# Shaping a nanobody against a DUF5659 protein

The target is a DUF5659 domain-containing protein from the Microgenomates group, possibly just one domain of it: MQNSDGESMKNIMPQEYKTKDLGESAALICKSARLLRLERQFDFFWFVFSDKKFCQKITDDYWYGELLVNAKSYQNALRTLKDRLFAQNQ

The starting binder is a nanobody, numbered sequentially along its chain: QVQLQESGGGLVQAGGSLRLSCAASAAGLTIDFMGWYRQAPGKERAAAAAAFIDGSILAADSVKGRFTISRDNAKNTVYLQMNSLKPEDTAVYYCAALRFGPAVRLYWGQGTQVTVSS

Folding the sequences together gives this model.
């Protein structure tokens, strides 16, 4: 583990992707991105996914309006996220 | 931006009923989720029931069949009909709301006390 200038930790630990957007999160799930957890920050939530580079490719397509997903898969992903939000402790 | 006002709590005997209301002051904003959480003495706050703007409903197993949630989207108001109340339902009941805009944001009401005496 290298400590010079403080950058070595990120080279060892997997990089995560965070988003506050429900729709983007559902799209990530549809493309098999791995949702790790929800993190609460004051009055909002982060959806935290593994593999930042993988997620960024998908989210770029999503925000440019180019991402294609199966409609039923997207509805199922939204339901999964809604269930997680309901169950999320205070 | 979003303020929640609960009402309808109080003291009731076991087997009785109460109806909680929660109105959101949102100035035309969409409220995607409105629900109820409760905190019994010495316990963590726990989910009870929620209604989403699309009509879907979630409820905890502990209240299924006894509590019914309904929602008036035009008034941004959610109702919790609590029947067959038990002493273990005694808790402060909090209204919660989520907006799904650019970020999922959480809003809480002040809570209303429900006390069920045996």
């Amino acid at each position: 583990m290298q400590n010079s200038d403080g950058e070595s930790m990120k080279n060892i630990m997997p990089q995560e992707y965070k988003t506050k957007d429900l729709g983007e999160s559902a799209a990530l799930i549809c493309k098999s991105a791995r949702l790790l957890r929800l993190e609460r920050q004051f009055d909002f939530f982060w959806f935290v996914f593994s593999d930042k580079k993988f997620c960024q490719k998908i989210t770029d397509d999503y925000w440019y309006g180019e991402l294609l997903v199966n409609a039923k898969s997207y509805q199922n992903a939204l339901r999964t996220l809604k269930d997680r939000l309901f169950a999320q402790n205070q | 931006q979003v303020q929640l006002q609960e009402s309808g709590g109080g003291l009731v005997q076991a087997g009785g009923s109460l109806r909680l209301s929660c109105a959101a002051s949102a100035a035309g904003l969409t409220i995607d989720f409105m629900g109820w959480y409760r905190q019994a003495p010495g316990k963590e706050r726990a989910a009870a029931a929620a209604a989403f703007i699309d009509g879907s409903i979630l409820a905890a197993d502990s209240v299924k069949g006894r509590f019914t949630i309904s929602r008036d989207n035009a008034k941004n108001t959610v109702y919790l009909q609590m029947n067959s109340l038990k002493p273990e339902d005694t808790a402060v009941y909090y209204c919660a709301a989520l907006r799904f805009g650019p970020a999922v944001r959480l809003y809480w009401g002040q809570g209303t006390q429900v006390t069920v005496s045996s």

The target site combines a helical surface (Leu22, Arg79, Lys82, Asp83, Leu85, Phe86), strand residues (Arg40, Phe44, Phe45, Phe47), loop residues Lys20, Asp21 and Asp43, and a tail ending at Gln90. All structures and binding outcomes here are computed predictions, not measurements.

## CDR2 and the helix

Problem: Binder Asp54 in CDR2 forms a salt bridge with target Lys82, while Ala103 in CDR3 rests against target Lys20. What does D54N/A103Y do?

Solution: It is predicted to be damaging, and no reliable pose emerges. Lost charge or tyrosine's bulk could be responsible.

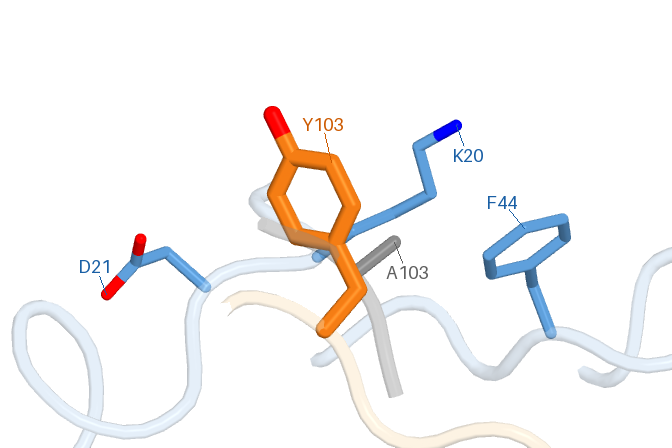
A103Y beside target Lys20, Asp21 and Phe44, with the old side chain gray, the new orange and target residues blue. Throughout, dashed lines are the polar contacts of just the one model drawn; the text goes by what most predictions agree on, which may be fewer bonds.

Problem: Binder Phe52 lies against target Lys82, Leu58 covers target Asp83 and Phe86, and Arg105 pairs with target Asp43. How does F52I/L58P/R105G fare?

Solution: It comes out behind in the prediction, with its placement uncertain. Proline and glycine may disturb the backbone, but no single cause stands out.

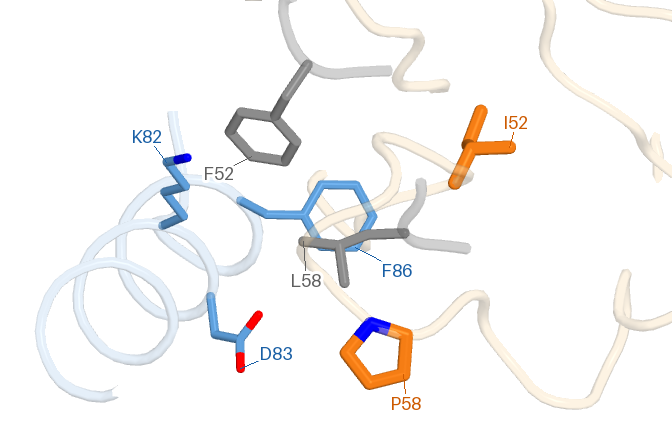
L58P and F52I, overlaid on the earlier pose, with target Lys82, Asp83 and Phe86.

Problem: What if F52L alone changes the binder ring lying against target Lys82?

Solution: The modelled interaction gets stronger, and this becomes the best design so far. Leu52 only grazes Lys82 and binder Asp54 loses its salt bridge, but framework Tyr37 and Arg45 reach target Gln90. The smaller residue may let the nanobody settle differently.

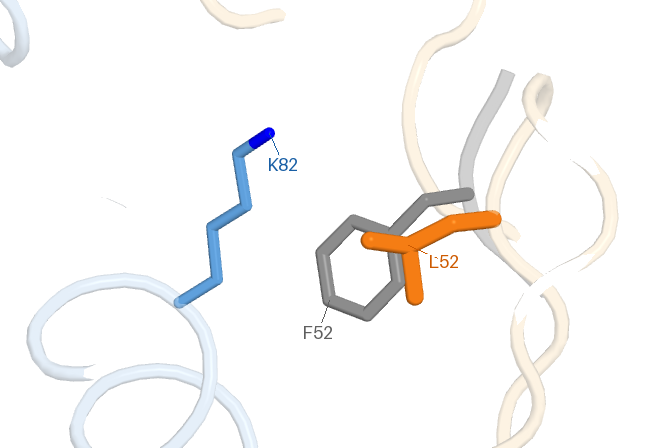
F52L beside target Lys82.

## CDR3 between helix and tail

Problem: Binder Phe33 in CDR1 touches target Phe86. Leu98 brushes target Phe45 and Leu85, while Leu106 meets Phe45 and bonds backbone to backbone with target Asp43. What follows from F33M/L98F/L106R?

Solution: It comes out far ahead in the prediction and is kept. Met33 still meets Phe86, Phe98 packs against Leu85, and Arg106 adds hydrogen bonds to the backbone of target Gln88 and Gln90, despite sitting near positively charged target Arg40. Fuller packing and tail bonding may both contribute.

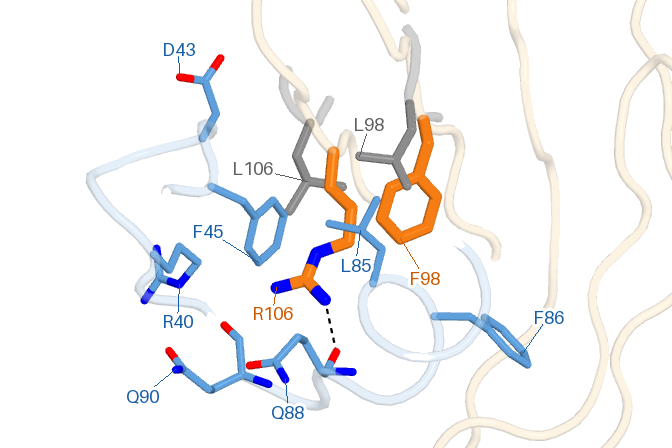
L106R and L98F among target Arg40, Asp43, Phe45, Leu85, Gln88 and Gln90.

Problem: Binder Arg106 now bonds to the target's tail but lies near a like charge. How does the reversion R106L compare?

Solution: The modelled interaction gets weaker. Leucine keeps the contacts with target Asp43 and Phe45 but loses the tail bonds, which apparently outweigh any repulsion.

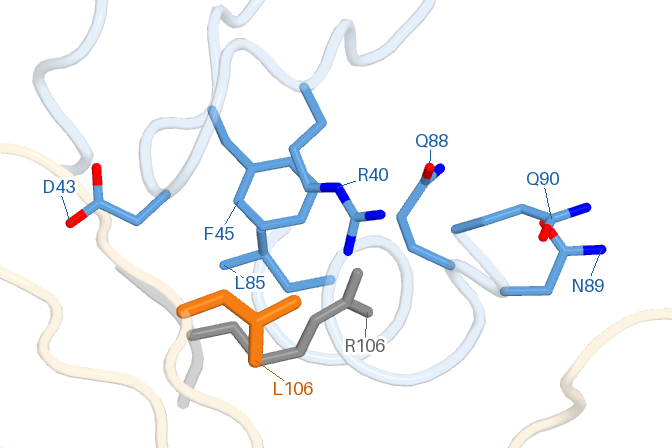
R106L with target Arg40, Asp43, Phe45, Gln88 and Gln90.

Problem: Binder Phe100 nestles against target Leu22, Lys82 and Leu85. What happens with F100D?

Solution: It is predicted to be damaging. Asp100 finds no lasting partner, although binder Asp32 gains a salt bridge with Lys82. This largely greasy patch probably suits a ring better than a charge.

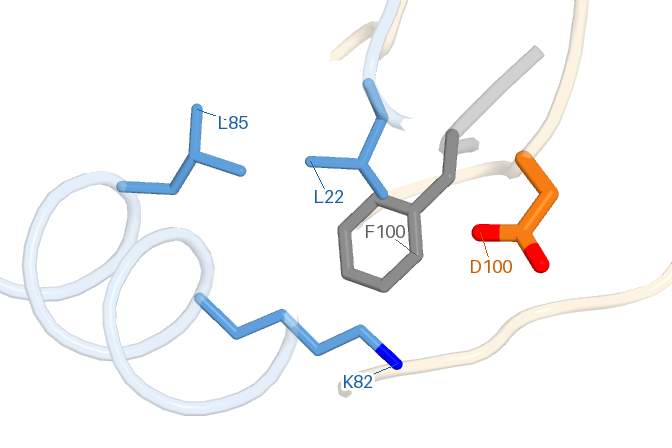
F100D with target Leu22, Lys82 and Leu85.

## Around Arg79 and Phe86

Problem: Binder Ser56 in CDR2 scarcely reaches target Arg79. What does S56D change?

Solution: It is predicted to be tolerated, with no clear gain, and is not kept. Asp56 forms a salt bridge with Arg79, perhaps too exposed to water to add much.

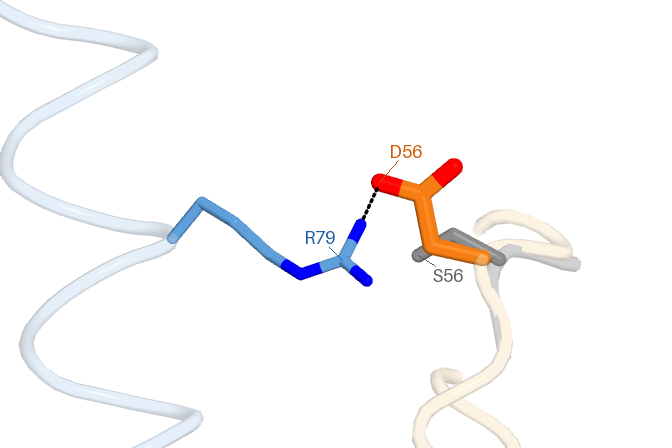
S56D beside target Arg79.

Problem: Binder Leu58 spans target Arg79, Asp83 and Phe86, Phe98 meets target Leu85, and Ala103 meets target Lys20. Where does L58T/F98I/A103I land?

Solution: Far behind in the prediction. Thr58 retains only Phe86 and Ile98 hardly reaches Leu85, though Ile103 adds target Phe44. Binder Val104 also loses its backbone bond to target Phe45. Thinner packing on the helix is a plausible cause.

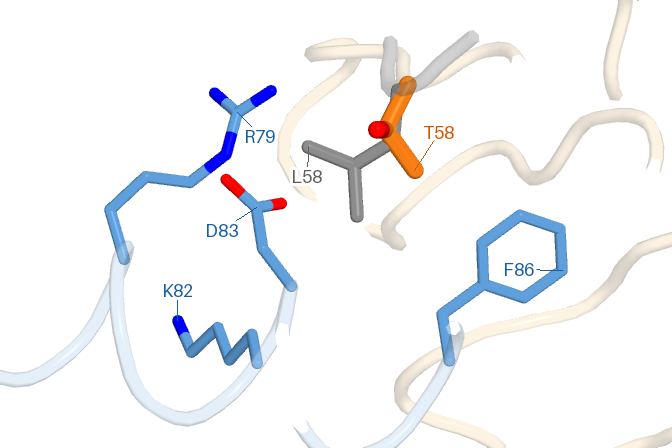
L58T with target Arg79, Lys82, Asp83 and Phe86.

## CDR3 along the strand

Problem: Binder Pro102 skims target Lys20 and Asp21, while Arg106 bonds to the tail near target Arg40. What does P102K/R106K do?

Solution: It is predicted to be advantageous and becomes the best design so far. Lys102 remains peripheral. Lys106 keeps the tail bonds, packs against target Gln90 and bonds through its backbone to Arg40, while framework Trp108 meets target Asn89 and Gln90. Lysine may fit here more comfortably, though the two mutations are not separated.

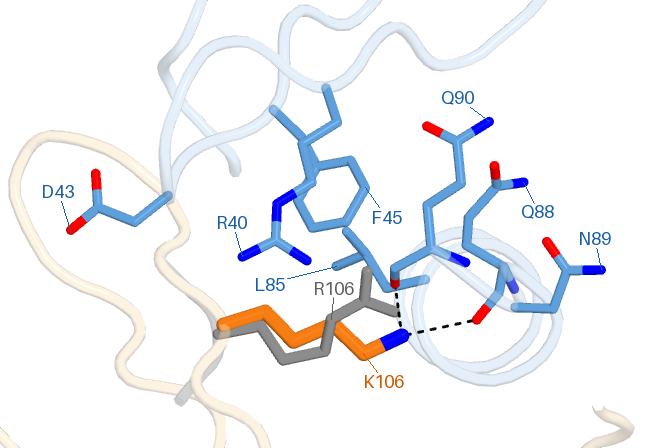
R106K with target Arg40, Asp43, Phe45, Gln88 and Gln90.

Problem: Binder Val104 bonds backbone to backbone with target Phe45 and touches target Phe47 and Leu85. What is the effect of V104L?

Solution: The modelled interaction gets much weaker. Leucine adds a backbone bond to target Lys20 and packing on Phe45, but binder Met33 loses target Phe86 and Lys106 loses its bond to target Arg40. A snug pocket may pass the extra bulk on as displacement elsewhere.

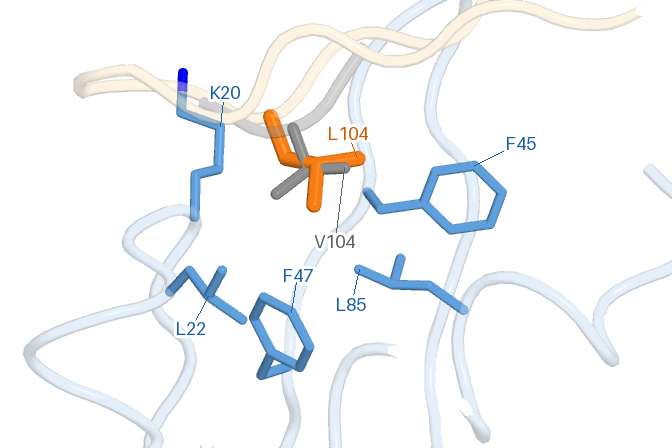
V104L among target Lys20, Leu22, Phe45, Phe47 and Leu85.

## The helix rim and the Asp43 loop

Problem: Binder Ala50 touches target Phe86, Ser56 grazes target Arg79, and Leu58 covers Arg79, Asp83 and Phe86 on the helix. How does A50S/S56L/L58F compare?

Solution: It comes out level in the prediction and is set aside. Ser50 keeps Phe86, Leu56 leans on Arg79, and Phe58 adds target Lys82. This rim seems to accept bulk without rewarding it.

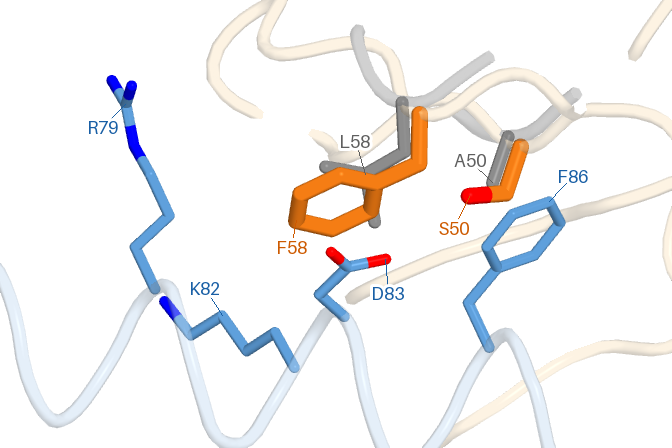
L58F and A50S with target Arg79, Lys82, Asp83 and Phe86.

Problem: Binder Arg105 lies along target Asp43 and Phe44, forming a salt bridge with the aspartate. What about R105N?

Solution: It is predicted to be tolerated, but is not adopted. Asparagine hydrogen-bonds to the side chain and backbone of Asp43, apparently an adequate substitute.

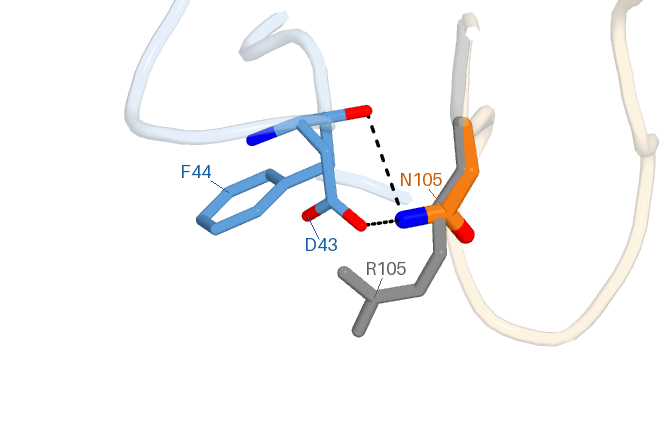
R105N with target Asp43 and Phe44.

Problem: Binder Ser56 still just brushes target Arg79. What does S56D do now that Lys102 and Lys106 are present?

Solution: The modelled interaction is essentially unchanged, so serine stays. The salt bridge with Arg79 forms again, without evident benefit.

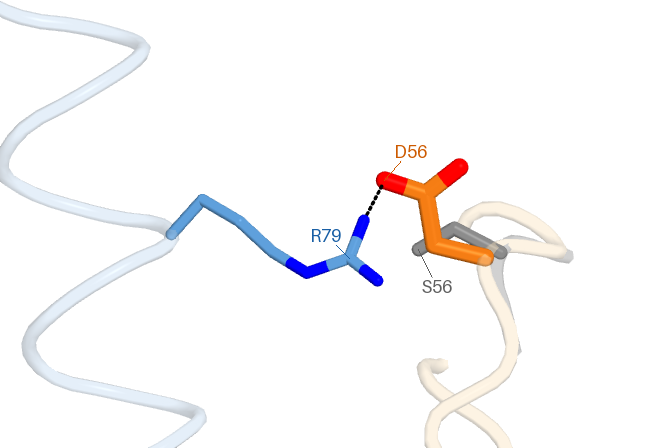
S56D near target Arg79.

Problem: Binder Leu52 now rests on target Lys82, Arg105 pairs with target Asp43, and Tyr107 grazes that aspartate. What comes of L52P/R105D/Y107R?

Solution: It is predicted to be very damaging. Pro52 loses steady contact, Asp105 puts a negative charge beside Asp43, and Arg107 stays marginal. Repulsion and a distorted CDR2 are both plausible, and binder Asp54's restored bridge to Lys82 does not compensate.

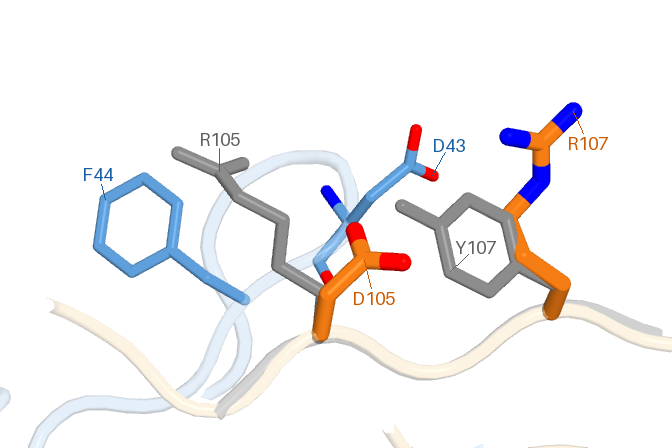
R105D and Y107R with target Asp43 and Phe44.

## The CDR3 tip and the hydrophobic patch

Problem: Binder Lys102 lightly touches target Lys20 and Asp21. How does K102N fare?

Solution: It comes out even in the prediction and is not kept. Asparagine is equally peripheral, suggesting that the charge matters little.

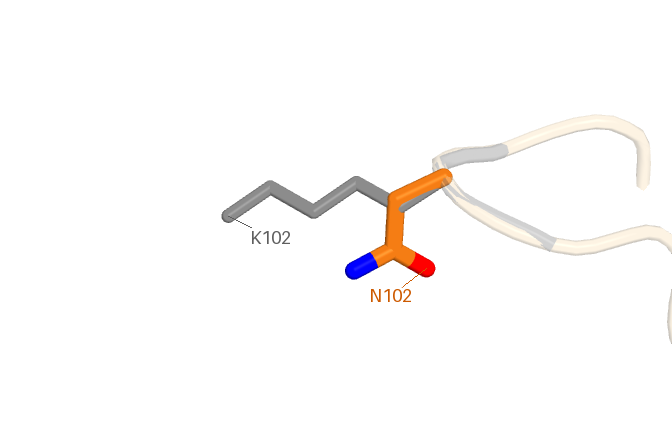
K102N, with no target residue close enough to draw.

Problem: Binder Ile57 bonds through its backbone to target Arg79, Phe100 covers target Leu22 and Lys82, and Val104 sits against target Phe47 and Leu85. What does I57V/F100G/V104T do?

Solution: The modelled interaction gets much weaker. Val57 loses the bond and Gly100 barely reaches Leu22, while Thr104 keeps its packing and adds bonds to target Lys20. The new polar contacts probably cannot replace the missing ring, though all three mutations may contribute.

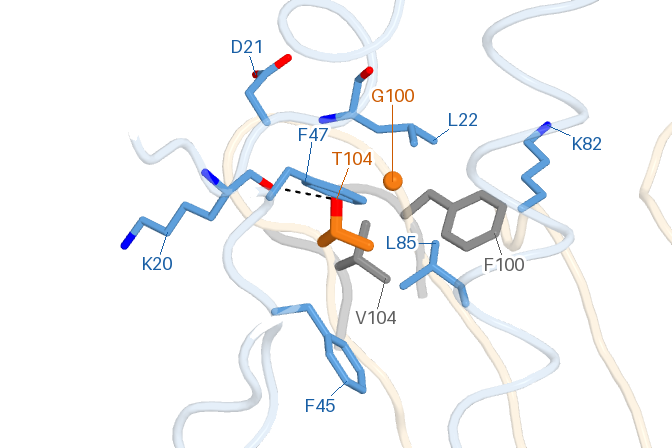
V104T and F100G with target Lys20, Leu22, Phe45, Phe47, Lys82 and Leu85.

Problem: Binder Ser56 skims target Arg79, and Phe98 presses on target Leu85. What follows from S56K/F98G?

Solution: It falls far behind in the prediction. Lys56 stays marginal and Gly98 makes no lasting contact. Uncovering Leu85 is the likelier cause, although lysine also brings a like charge toward Arg79.

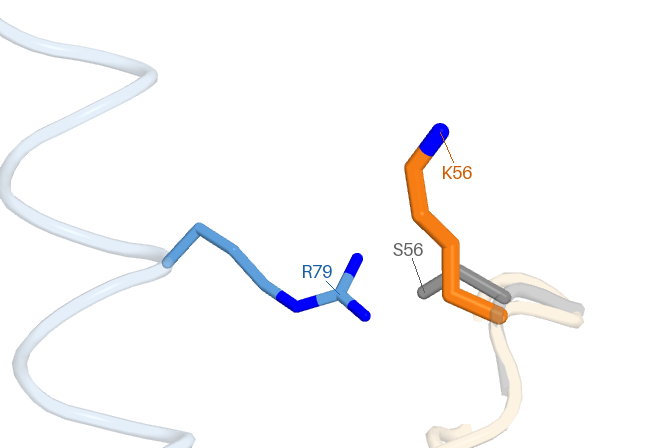
S56K beside target Arg79.

Problem: Binder Leu52 and Phe100 share target Lys82, Phe100 also meets target Leu22, and Val104 touches target Phe47 and Leu85. How does L52S/F100W/V104I compare?

Solution: It is predicted to be strongly damaging. Ser52 loses contact, while Trp100 adds Leu85 and Ile104 adds Leu22. Crowding would echo V104L, but the contacts do not settle the cause.

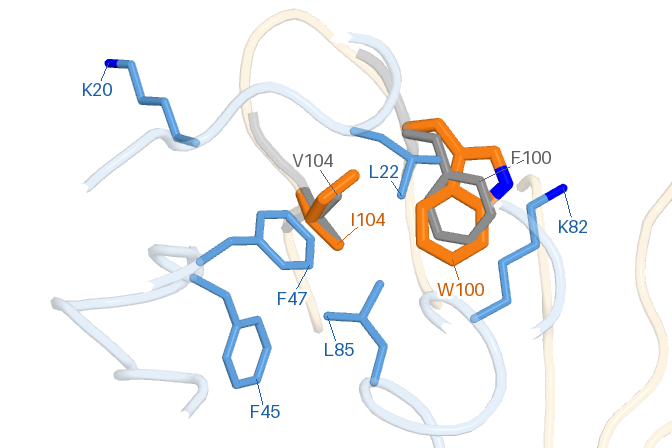
V104I and F100W with target Leu22, Phe45, Phe47, Lys82 and Leu85.

Problem: Binder Met33 touches target Phe86, Ser56 grazes target Arg79, and Arg105 pairs with target Asp43. What happens with M33V/S56R/R105N?

Solution: It comes out far behind in the prediction, without a dependable pose. Since R105N alone is tolerated, suspicion falls on valine's shorter reach or on arginine approaching Arg79.

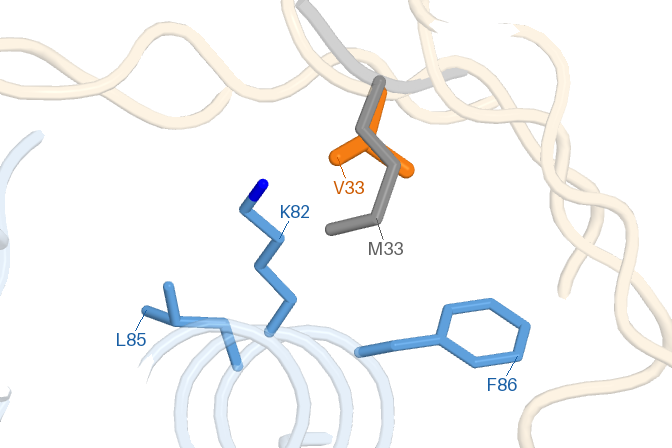
M33V, overlaid on the earlier pose, with target Lys82, Leu85 and Phe86.

## What this target favors

The best design carries F33M/F52L/L98F/P102K/L106K relative to the start. It comes out far ahead of that design in the prediction, with a confidently modelled interface.

Its sequence is: QVQLQESGGGLVQAGGSLRLSCAASAAGLTIDMMGWYRQAPGKERAAAAAALIDGSILAADSVKGRFTISRDNAKNTVYLQMNSLKPEDTAVYYCAAFRFGKAVRKYWGQGTQVTVSS

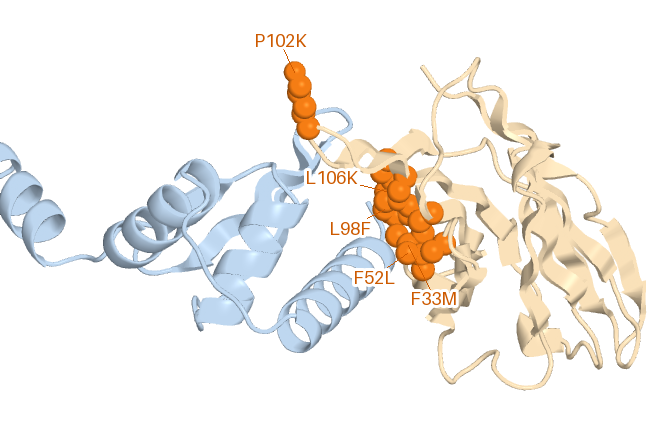
The final complex, with the target pale blue, the binder pale orange and side chains differing from the start as orange spheres.

The predictions favor hydrophobic cover for the target's helical surface. Binder Met33, Tyr37, Ala47, Ala50 and Leu58 surround target Phe86, Phe98 covers target Leu85, and Phe100 covers target Leu22 and Lys82. At binder position 52, leucine is preferred to phenylalanine.

Along the target's strand, they favor CDR3 backbone bonds to Asp43 and Phe45, with a compact valine at binder position 104. Position 106 does best with a long, positive side chain that bonds to the target's tail, as lysine does here. Position 105 accepts arginine or asparagine against target Asp43.

The predictions argue against enlarging binder Val104 or making Phe100 acidic. Less certainly, since these mutations come in groups, they disfavor glycine at 98 or 100, proline at 52 or 58, and an acid at 105. An added salt bridge from binder position 56 brings no predicted gain.